The starting design is a 65-residue helical minibinder that rests mainly through its first and third helices on a bacterial SUF system NifU family Fe-S cluster assembly protein.

Target sequence: MNPGGEVQFTDEIYREVILDHYRSPRHSGEMADPDVFEAGINPLCGDELMLFLKFKGVAIAEIAFKGKGCSISQASASMMTEAVQDLDVFRAEALAREFKDMMLEGRPAESLSAELEDAKSLEGVKRYPVRVKCAVLAWNTLLEALKKRGKI

Starting binder sequence: GPIRALSEEELAKLYDDAGLFRAAVKAGDKALAEKTANRVRERLRATGDKKALRNFDEWAERILQ

In silico complex, binder last:
């Protein structure tokens, strides 16, 4: 193995913050009595995500996820749940739109809100178009869950 | 400061009005959009949750664009 010429794809896609969220996922697990349950599936990579939410007023009081799939989709779900925990549904939707704008519409990572600091690391995933769907799965699942809560 | 809770009925009406706001904007019904948004603002104001009120206003502004 040539250590000086190691594969650049590993360096470009797997930043330390992405690996940290994959290895030590935040809010991983099931919730026995959620107010909203939403399942997301990415048929291209086989990723599956279950999202559980409990609300207090307009705030996301508890959020958890359980999933199978690639490290990108699981890391993204970990980042999403950490970002939106304790936020009101209006702010949570705004953050999901910011993230999707970065991944899909060319919004620069440095313009994202502070709550998305770890999620900015996923900007590099855009170089791998198949992986973009892995990165957005959790955020689309959140948007669907919020629709179930109150038609927003 | 402590945030005052909405009753279950008040919360349901808040979400109904937020949904009606989005539908009214899509339909071009400016009067209904303004009426529903103001009802959501009034309910959020009653809670004392200034952050949620600001976040609602930003949410509504994005939808109006």
């Amino acid at each position: 193995m040539n250590p000086g010429g190691e594969v650049q794809f590993t360096d470009e896609i797997y930043r330390e913050v992405i690996l940290d969220h994959y290895r030590s996922p935040r809010h991983s697990g099931e919730m026995a009595d959620p107010d909203v349950f939403e399942a997301g599936i990415n048929p291209l990579c086989g990723d599956e995500l279950m999202l559980f939410l409990k609300f207090k007023g307009v705030a996301i009081a508890e959020i958890a996820f359980k999933g199978k799939g690639c490290s990108i989709s699981q890391a993204s779900a970990s980042m999403m749940t950490e970002a939106v925990q304790d936020l009101d549904v209006f702010r949570a939707e705004a953050l999901a739109r910011e993230f999707k704008d970065m991944m899909l519409e060319g919004r620069p990572a440095e313009s994202l809100s502070a709550e998305l600091e770890d999620a900015k690391s996923l900007e590099g995933v855009k170089r791998y178009p198949v992986r973009v769907k892995c990165a957005v799965l959790a955020w689309n699942t959140l948007l669907e869950a919020l629709k179930k809560r109150g038609k927003i | 400061g402590p945030i005052r809770a909405l009753s279950e009925e008040e919360l349901a009406k808040l979400y109904d009005d937020a949904g009606l706001f989005r539908a009214a904007v899509k339909a071009g019904d400016k009067a209904l959009a303004e009426k529903t948004a103001n009802r959501v603002r009034e309910r959020l104001r009653a809670t004392g949750d200034k952050k949620a009120l600001r976040n609602f206003d930003e949410w509504a502004e994005r939808i109006l664009q």

From binder helix 1, L11, L14 and Y15 cover the target's G57–V58 loop, and R22 forms a salt bridge with target E93. Helix 2 sets L44 against target V58. From helix 3, N55 hydrogen-bonds to target D88, while F56 and W59 lean on target F90. All structures here, and every gain, loss or tie, are computed rather than measured.

How does Y15F/F56M change binding? It leaves predicted binding about as it is. Without its hydroxyl, the binder's ring at 15 still meets target V58, V89, R149 and G150, and methionine takes over the contact with target F90. The starting design remains the current lead.

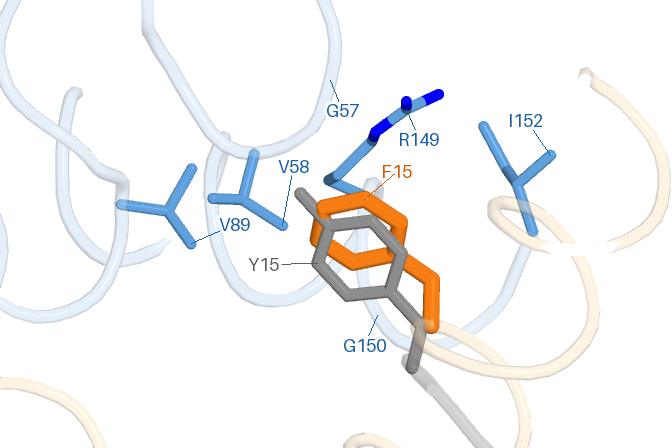
Y15F is shown near target V58, V89, R149 and G150, with the old side chain gray, the new one orange and target residues blue. The close-ups each come from a single predicted structure, whose polar contacts are dashed; the description keeps to bonds found in a majority of the models.

How does L11F/R62E alter the interaction? The predicted interaction is greatly diminished. Binder L11 touches target G57 and binder R62 touches target A94, but the variant has no reliable placement. Either the added bulk or the charge reversal could be responsible.

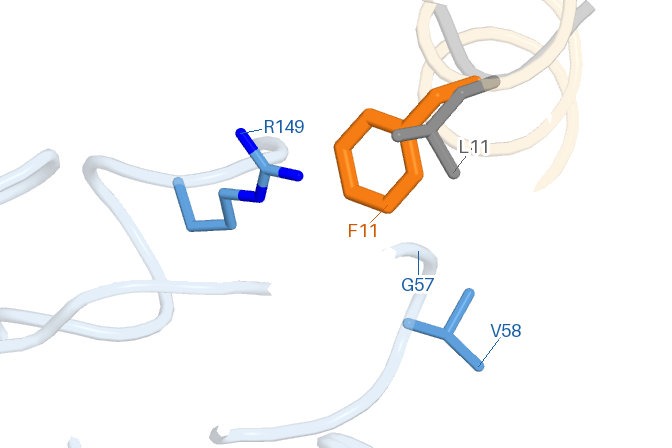
L11F is overlaid on the earlier pose beside target G57, V58 and R149.

Is Y15L/N55Y worth pursuing? No, it is predicted to bind far worse, with no dependable binding position. Helix 1 loses the ring spanning target V58 and R149, and a bulky ring replaces the small amide bonded to target D88. Their effects cannot be separated.

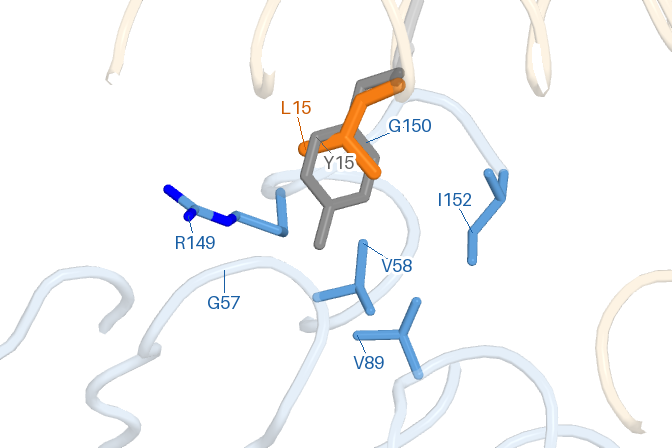
Y15L appears with target V58, V89, R149 and G150.

Does N55H/F56M bring stronger binding than the current lead? Yes, stronger binding is predicted. Histidine keeps the hydrogen bond to target D88 and the contact with R91, and also reaches F90, which binder M56 still touches. Fuller coverage of that target ring may outweigh binder W59 losing target E93. Both replacements carry forward.

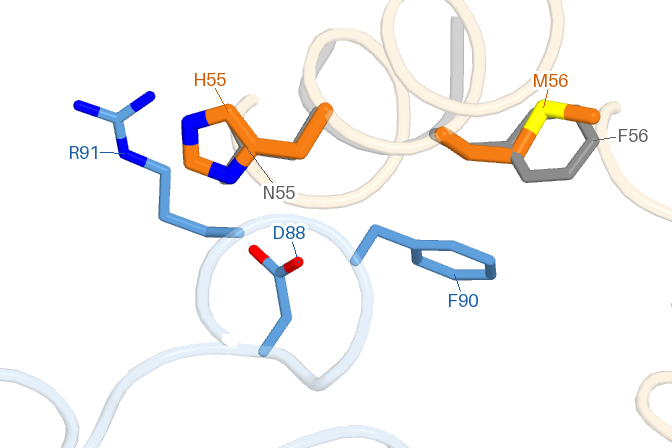
N55H/F56M is shown with target D88, F90 and R91.

Should L14I be avoided? Yes, predicted binding drops. On helix 1, leucine lies against target V58, whereas isoleucine only grazes it, perhaps because branching nearer the backbone fits less well. The current lead's salt bridge from binder D16 to target K151 also disappears.

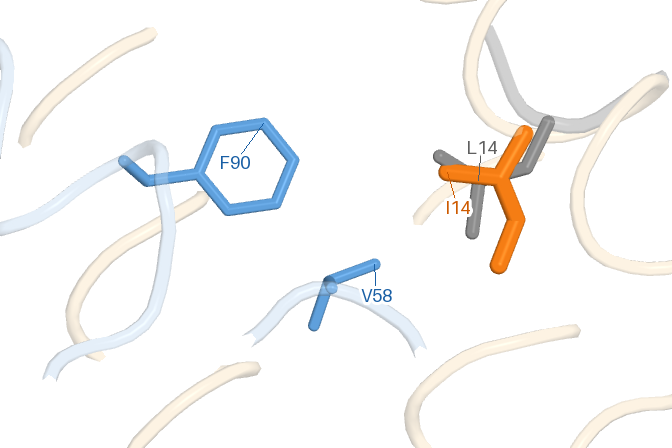
L14I is shown with target V58 and F90.

Would Y15E/H55N bind more weakly than the current lead, or more strongly? Much more weakly, the prediction says, and no clear pose emerges. Asparagine at binder position 55 has already allowed docking, so suspicion falls on exchanging the ring against target R149 and G150 for a charged side chain.

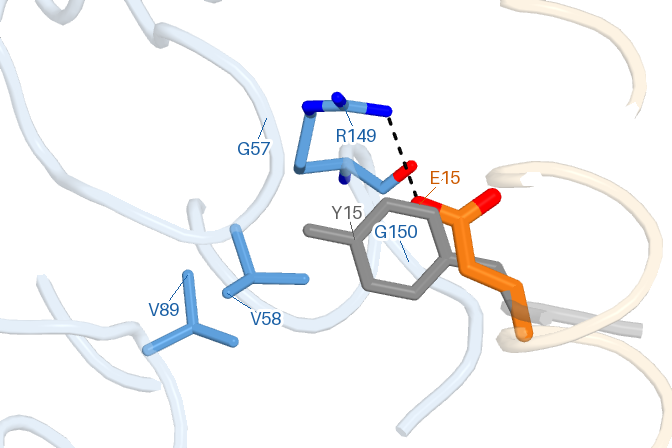
Y15E appears beside target V58, V89, R149 and G150.

Briefly, what does A18P/R62S do to binding? It erodes predicted binding. Proline reaches target F90, but serine gives up arginine's salt bridge to target E93 and its contact with A94. The binder shifts, taking its L11 and L14 off the target loop. Proline may distort helix 1, though either replacement could contribute.

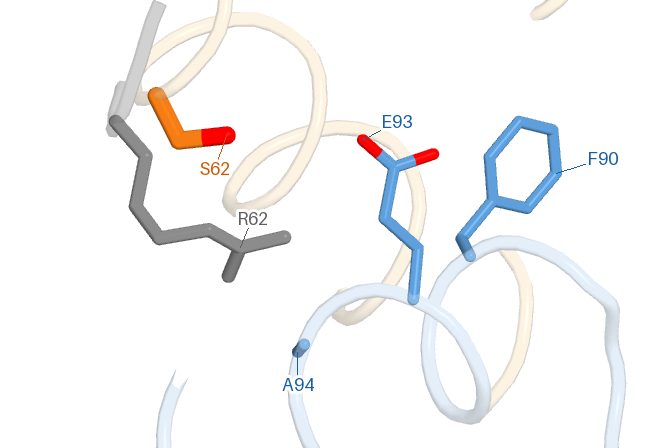
R62S is shown with target F90, E93 and A94.

How does L44I/M56F affect the interaction? The modelled interaction is diminished. Binder L44 touches both target V58 and F90, while isoleucine merely brushes F90. The restored phenylalanine still meets target F90, so looser packing from helix 2 is a plausible cause, though this step does not isolate it.

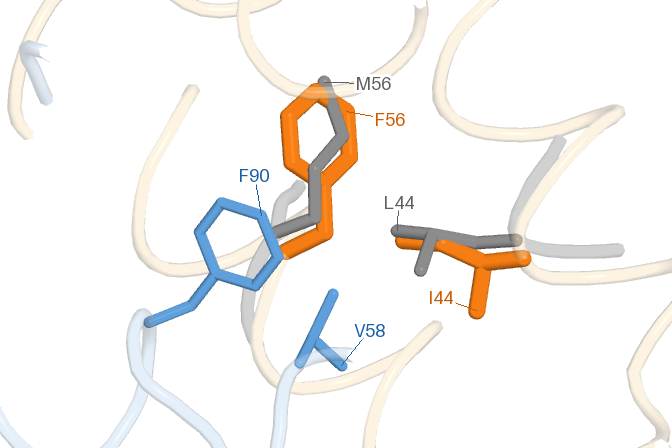
L44I/M56F appears with target V58 and F90.

Is L11I/Y15P a variant to pursue? No, it is expected to bind far worse, and it cannot be placed with confidence. Proline removes the ring facing target R149 and G150 and may disrupt helix 1, while isoleucine reshapes the side chain at target G57.

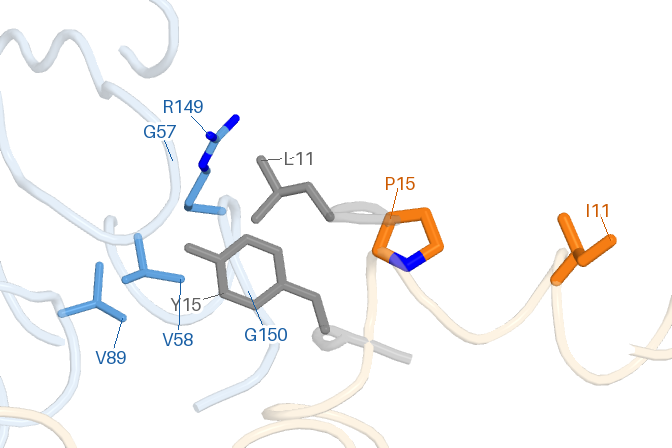
L11I/Y15P is overlaid on the earlier pose near target G57, V58, R149 and G150.

Does H55M/W59Y strengthen binding over the current lead? No, computed binding weakens sharply, leaving the pose uncertain. Methionine cannot reproduce histidine's hydrogen bond to target D88, and tyrosine offers less surface than tryptophan to target F90 and I152. Either loss may matter.

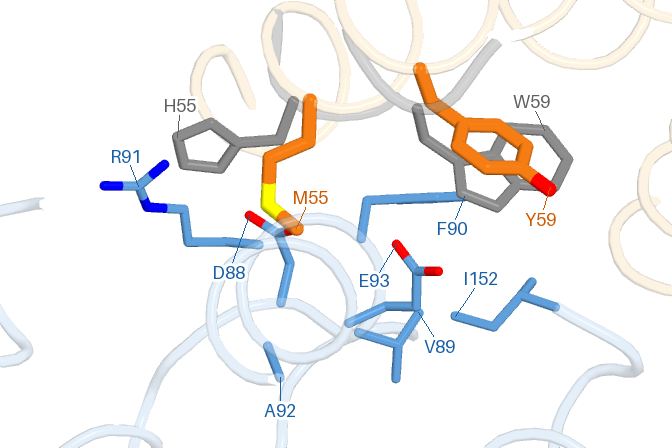
H55M/W59Y is overlaid on the earlier pose near target D88, F90, E93 and I152.

Should V40T/L44A be avoided? Yes, predicted binding drops steeply, with no trustworthy placement. Binder V40 only skims target F90, whereas L44 rests on target V58 and F90. One replacement adds polarity and the other removes bulk, probably weakening the hydrophobic face of helix 2.

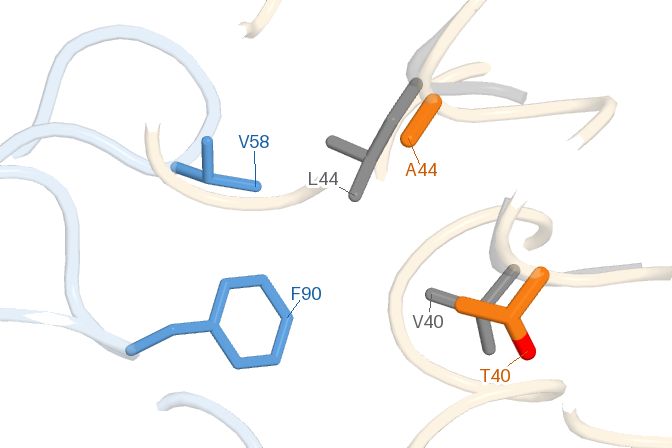
V40T/L44A is overlaid on the earlier pose beside target V58 and F90.

Would I63L bind more weakly or more strongly than the current lead? Much more strongly, by prediction, and it carries forward. Neither side chain at this helix 3 position touches the target consistently in this comparison, so the contacts do not explain the gain.

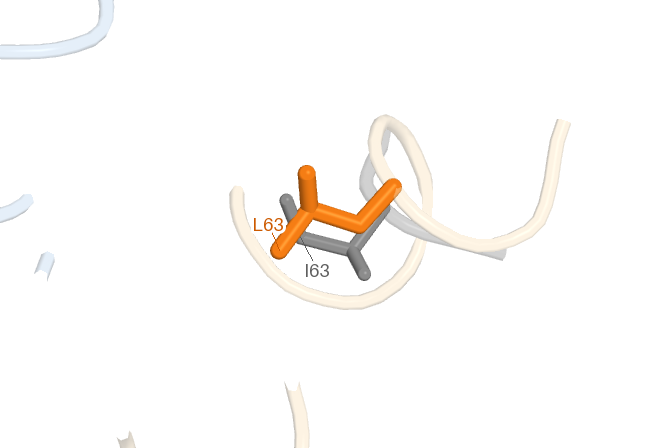
I63L is shown with no target residue close enough to draw.

In short, how does M56V/R62N change binding? It severely erodes predicted binding, and no convincing pose remains. Valine has less reach toward target F90 than methionine, and neutral asparagine cannot keep arginine's salt bridge to target E93. Both could loosen the hold of helix 3.

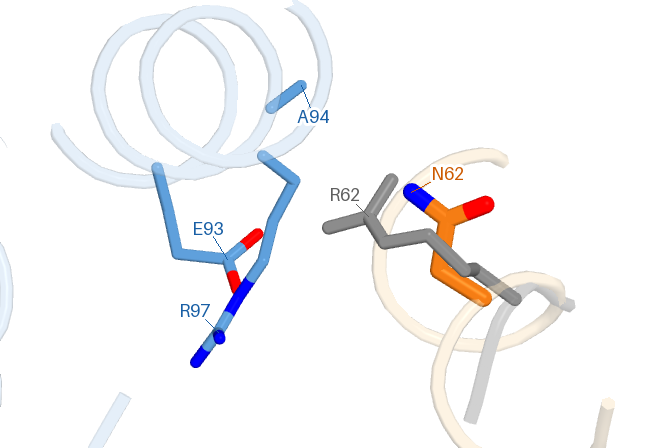
R62N is overlaid on the earlier pose near target E93, A94 and R97.

How does H55I/M56I alter the interaction? The computed interaction is greatly diminished, and the binder's placement is unresolved. Isoleucine at 55 cannot hydrogen-bond to target D88, and two adjacent beta-branched residues may fit poorly in the helix facing target F90.

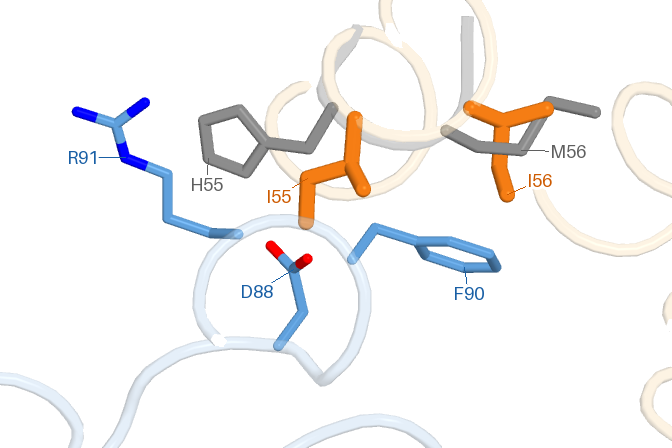
H55I/M56I is overlaid on the earlier pose beside target D88, F90 and R91.

Is G19E worth pursuing? No, it is predicted to bind far worse. Glycine lightly touches target K151, and glutamate only grazes target G150. Binder R22 and W59 gain contacts with target E93, but binder D16 loses its salt bridge to target K151, and R22 its hydrogen bond to the target's I152 backbone. A larger, acidic residue may unsettle the fit at the target's tail.

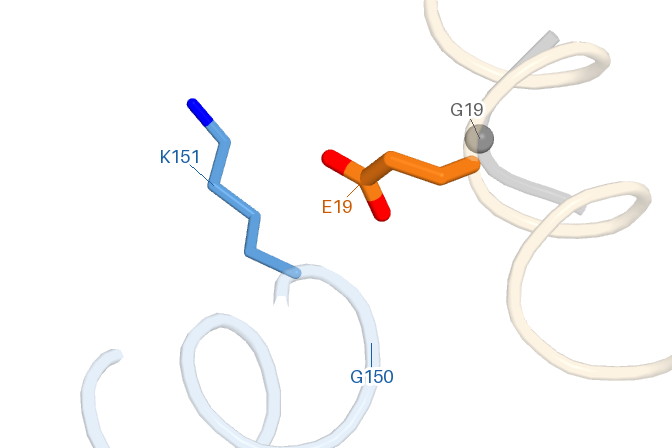
G19E is shown with target G150 and K151.

Does L44A alone give stronger binding than the current lead? No, predicted binding weakens greatly, without a settled pose. Alanine is probably too short to replace leucine against target V58, and it may also leave a gap between the binder's helices.

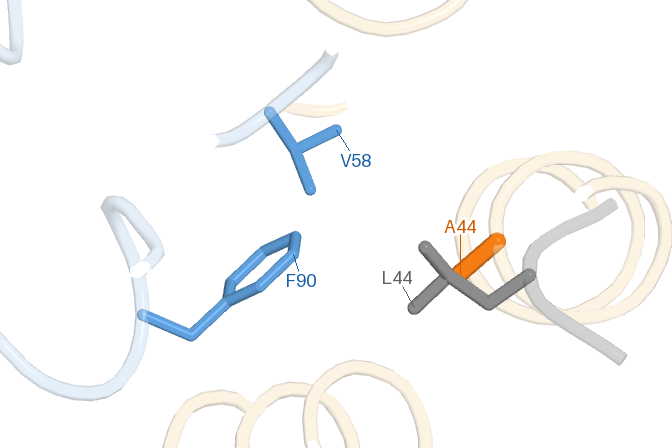
L44A appears with target V58 and F90.

Should A18V/A52T be avoided? No, it boosts predicted binding, and both replacements are kept. Binder A18 only skirts target G150 and I152, but valine reaches F90. Threonine at 52 retains target D88 and adds F90 too, so modest enlargement on two helices may enclose that ring better. Binder R22 also gains a salt bridge to target E93, although the polar links to target K151 and I152 go.

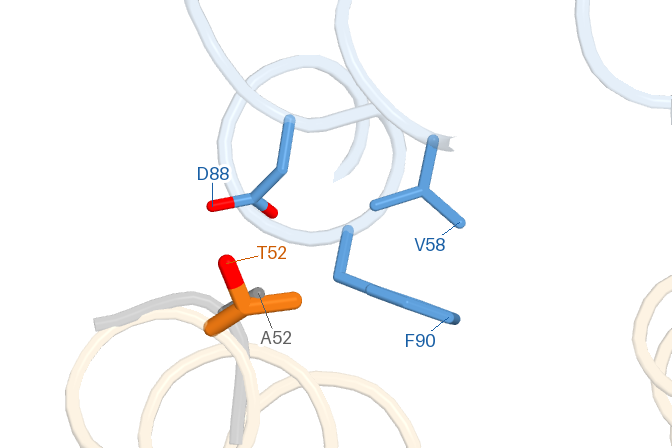
A52T is shown with target V58, D88 and F90.

The best design overall carries A18V/A52T/N55H/F56M/I63L and is predicted to bind far better than the start, with a confidently modelled interface.

Final binder sequence: GPIRALSEEELAKLYDDVGLFRAAVKAGDKALAEKTANRVRERLRATGDKKTLRHMDEWAERLLQ

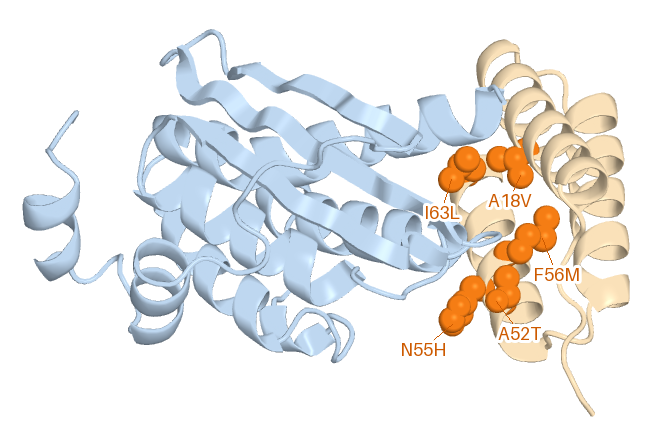
The final complex shows the target in pale blue and the binder in pale orange, with side chains that differ from the start as orange spheres.

The predictions favor a binder that surrounds target F90 with nonpolar surface, here from V18, L44, T52, M56 and W59. At the edge of that patch, they favor a hydrogen-bond donor such as binder H55 facing target D88. Helix 1 does well with leucines at 11 and 14 against the target's G57–V58 loop and an aromatic ring at 15 against target R149 and G150. Leucine is preferred to isoleucine at binder position 63, which touches target R97 in the final model. There, binder R22 and R62 pair with target E93 and D101 respectively, although both lie near the like charge of target R97.

The predictions argue most directly against isoleucine at binder position 14, glutamate at 19 and alanine at 44. Paired replacements also caution against proline in helix 1, losing the ring at 15 or the arginine at 62, and beta-branched side chains at 55 and 56.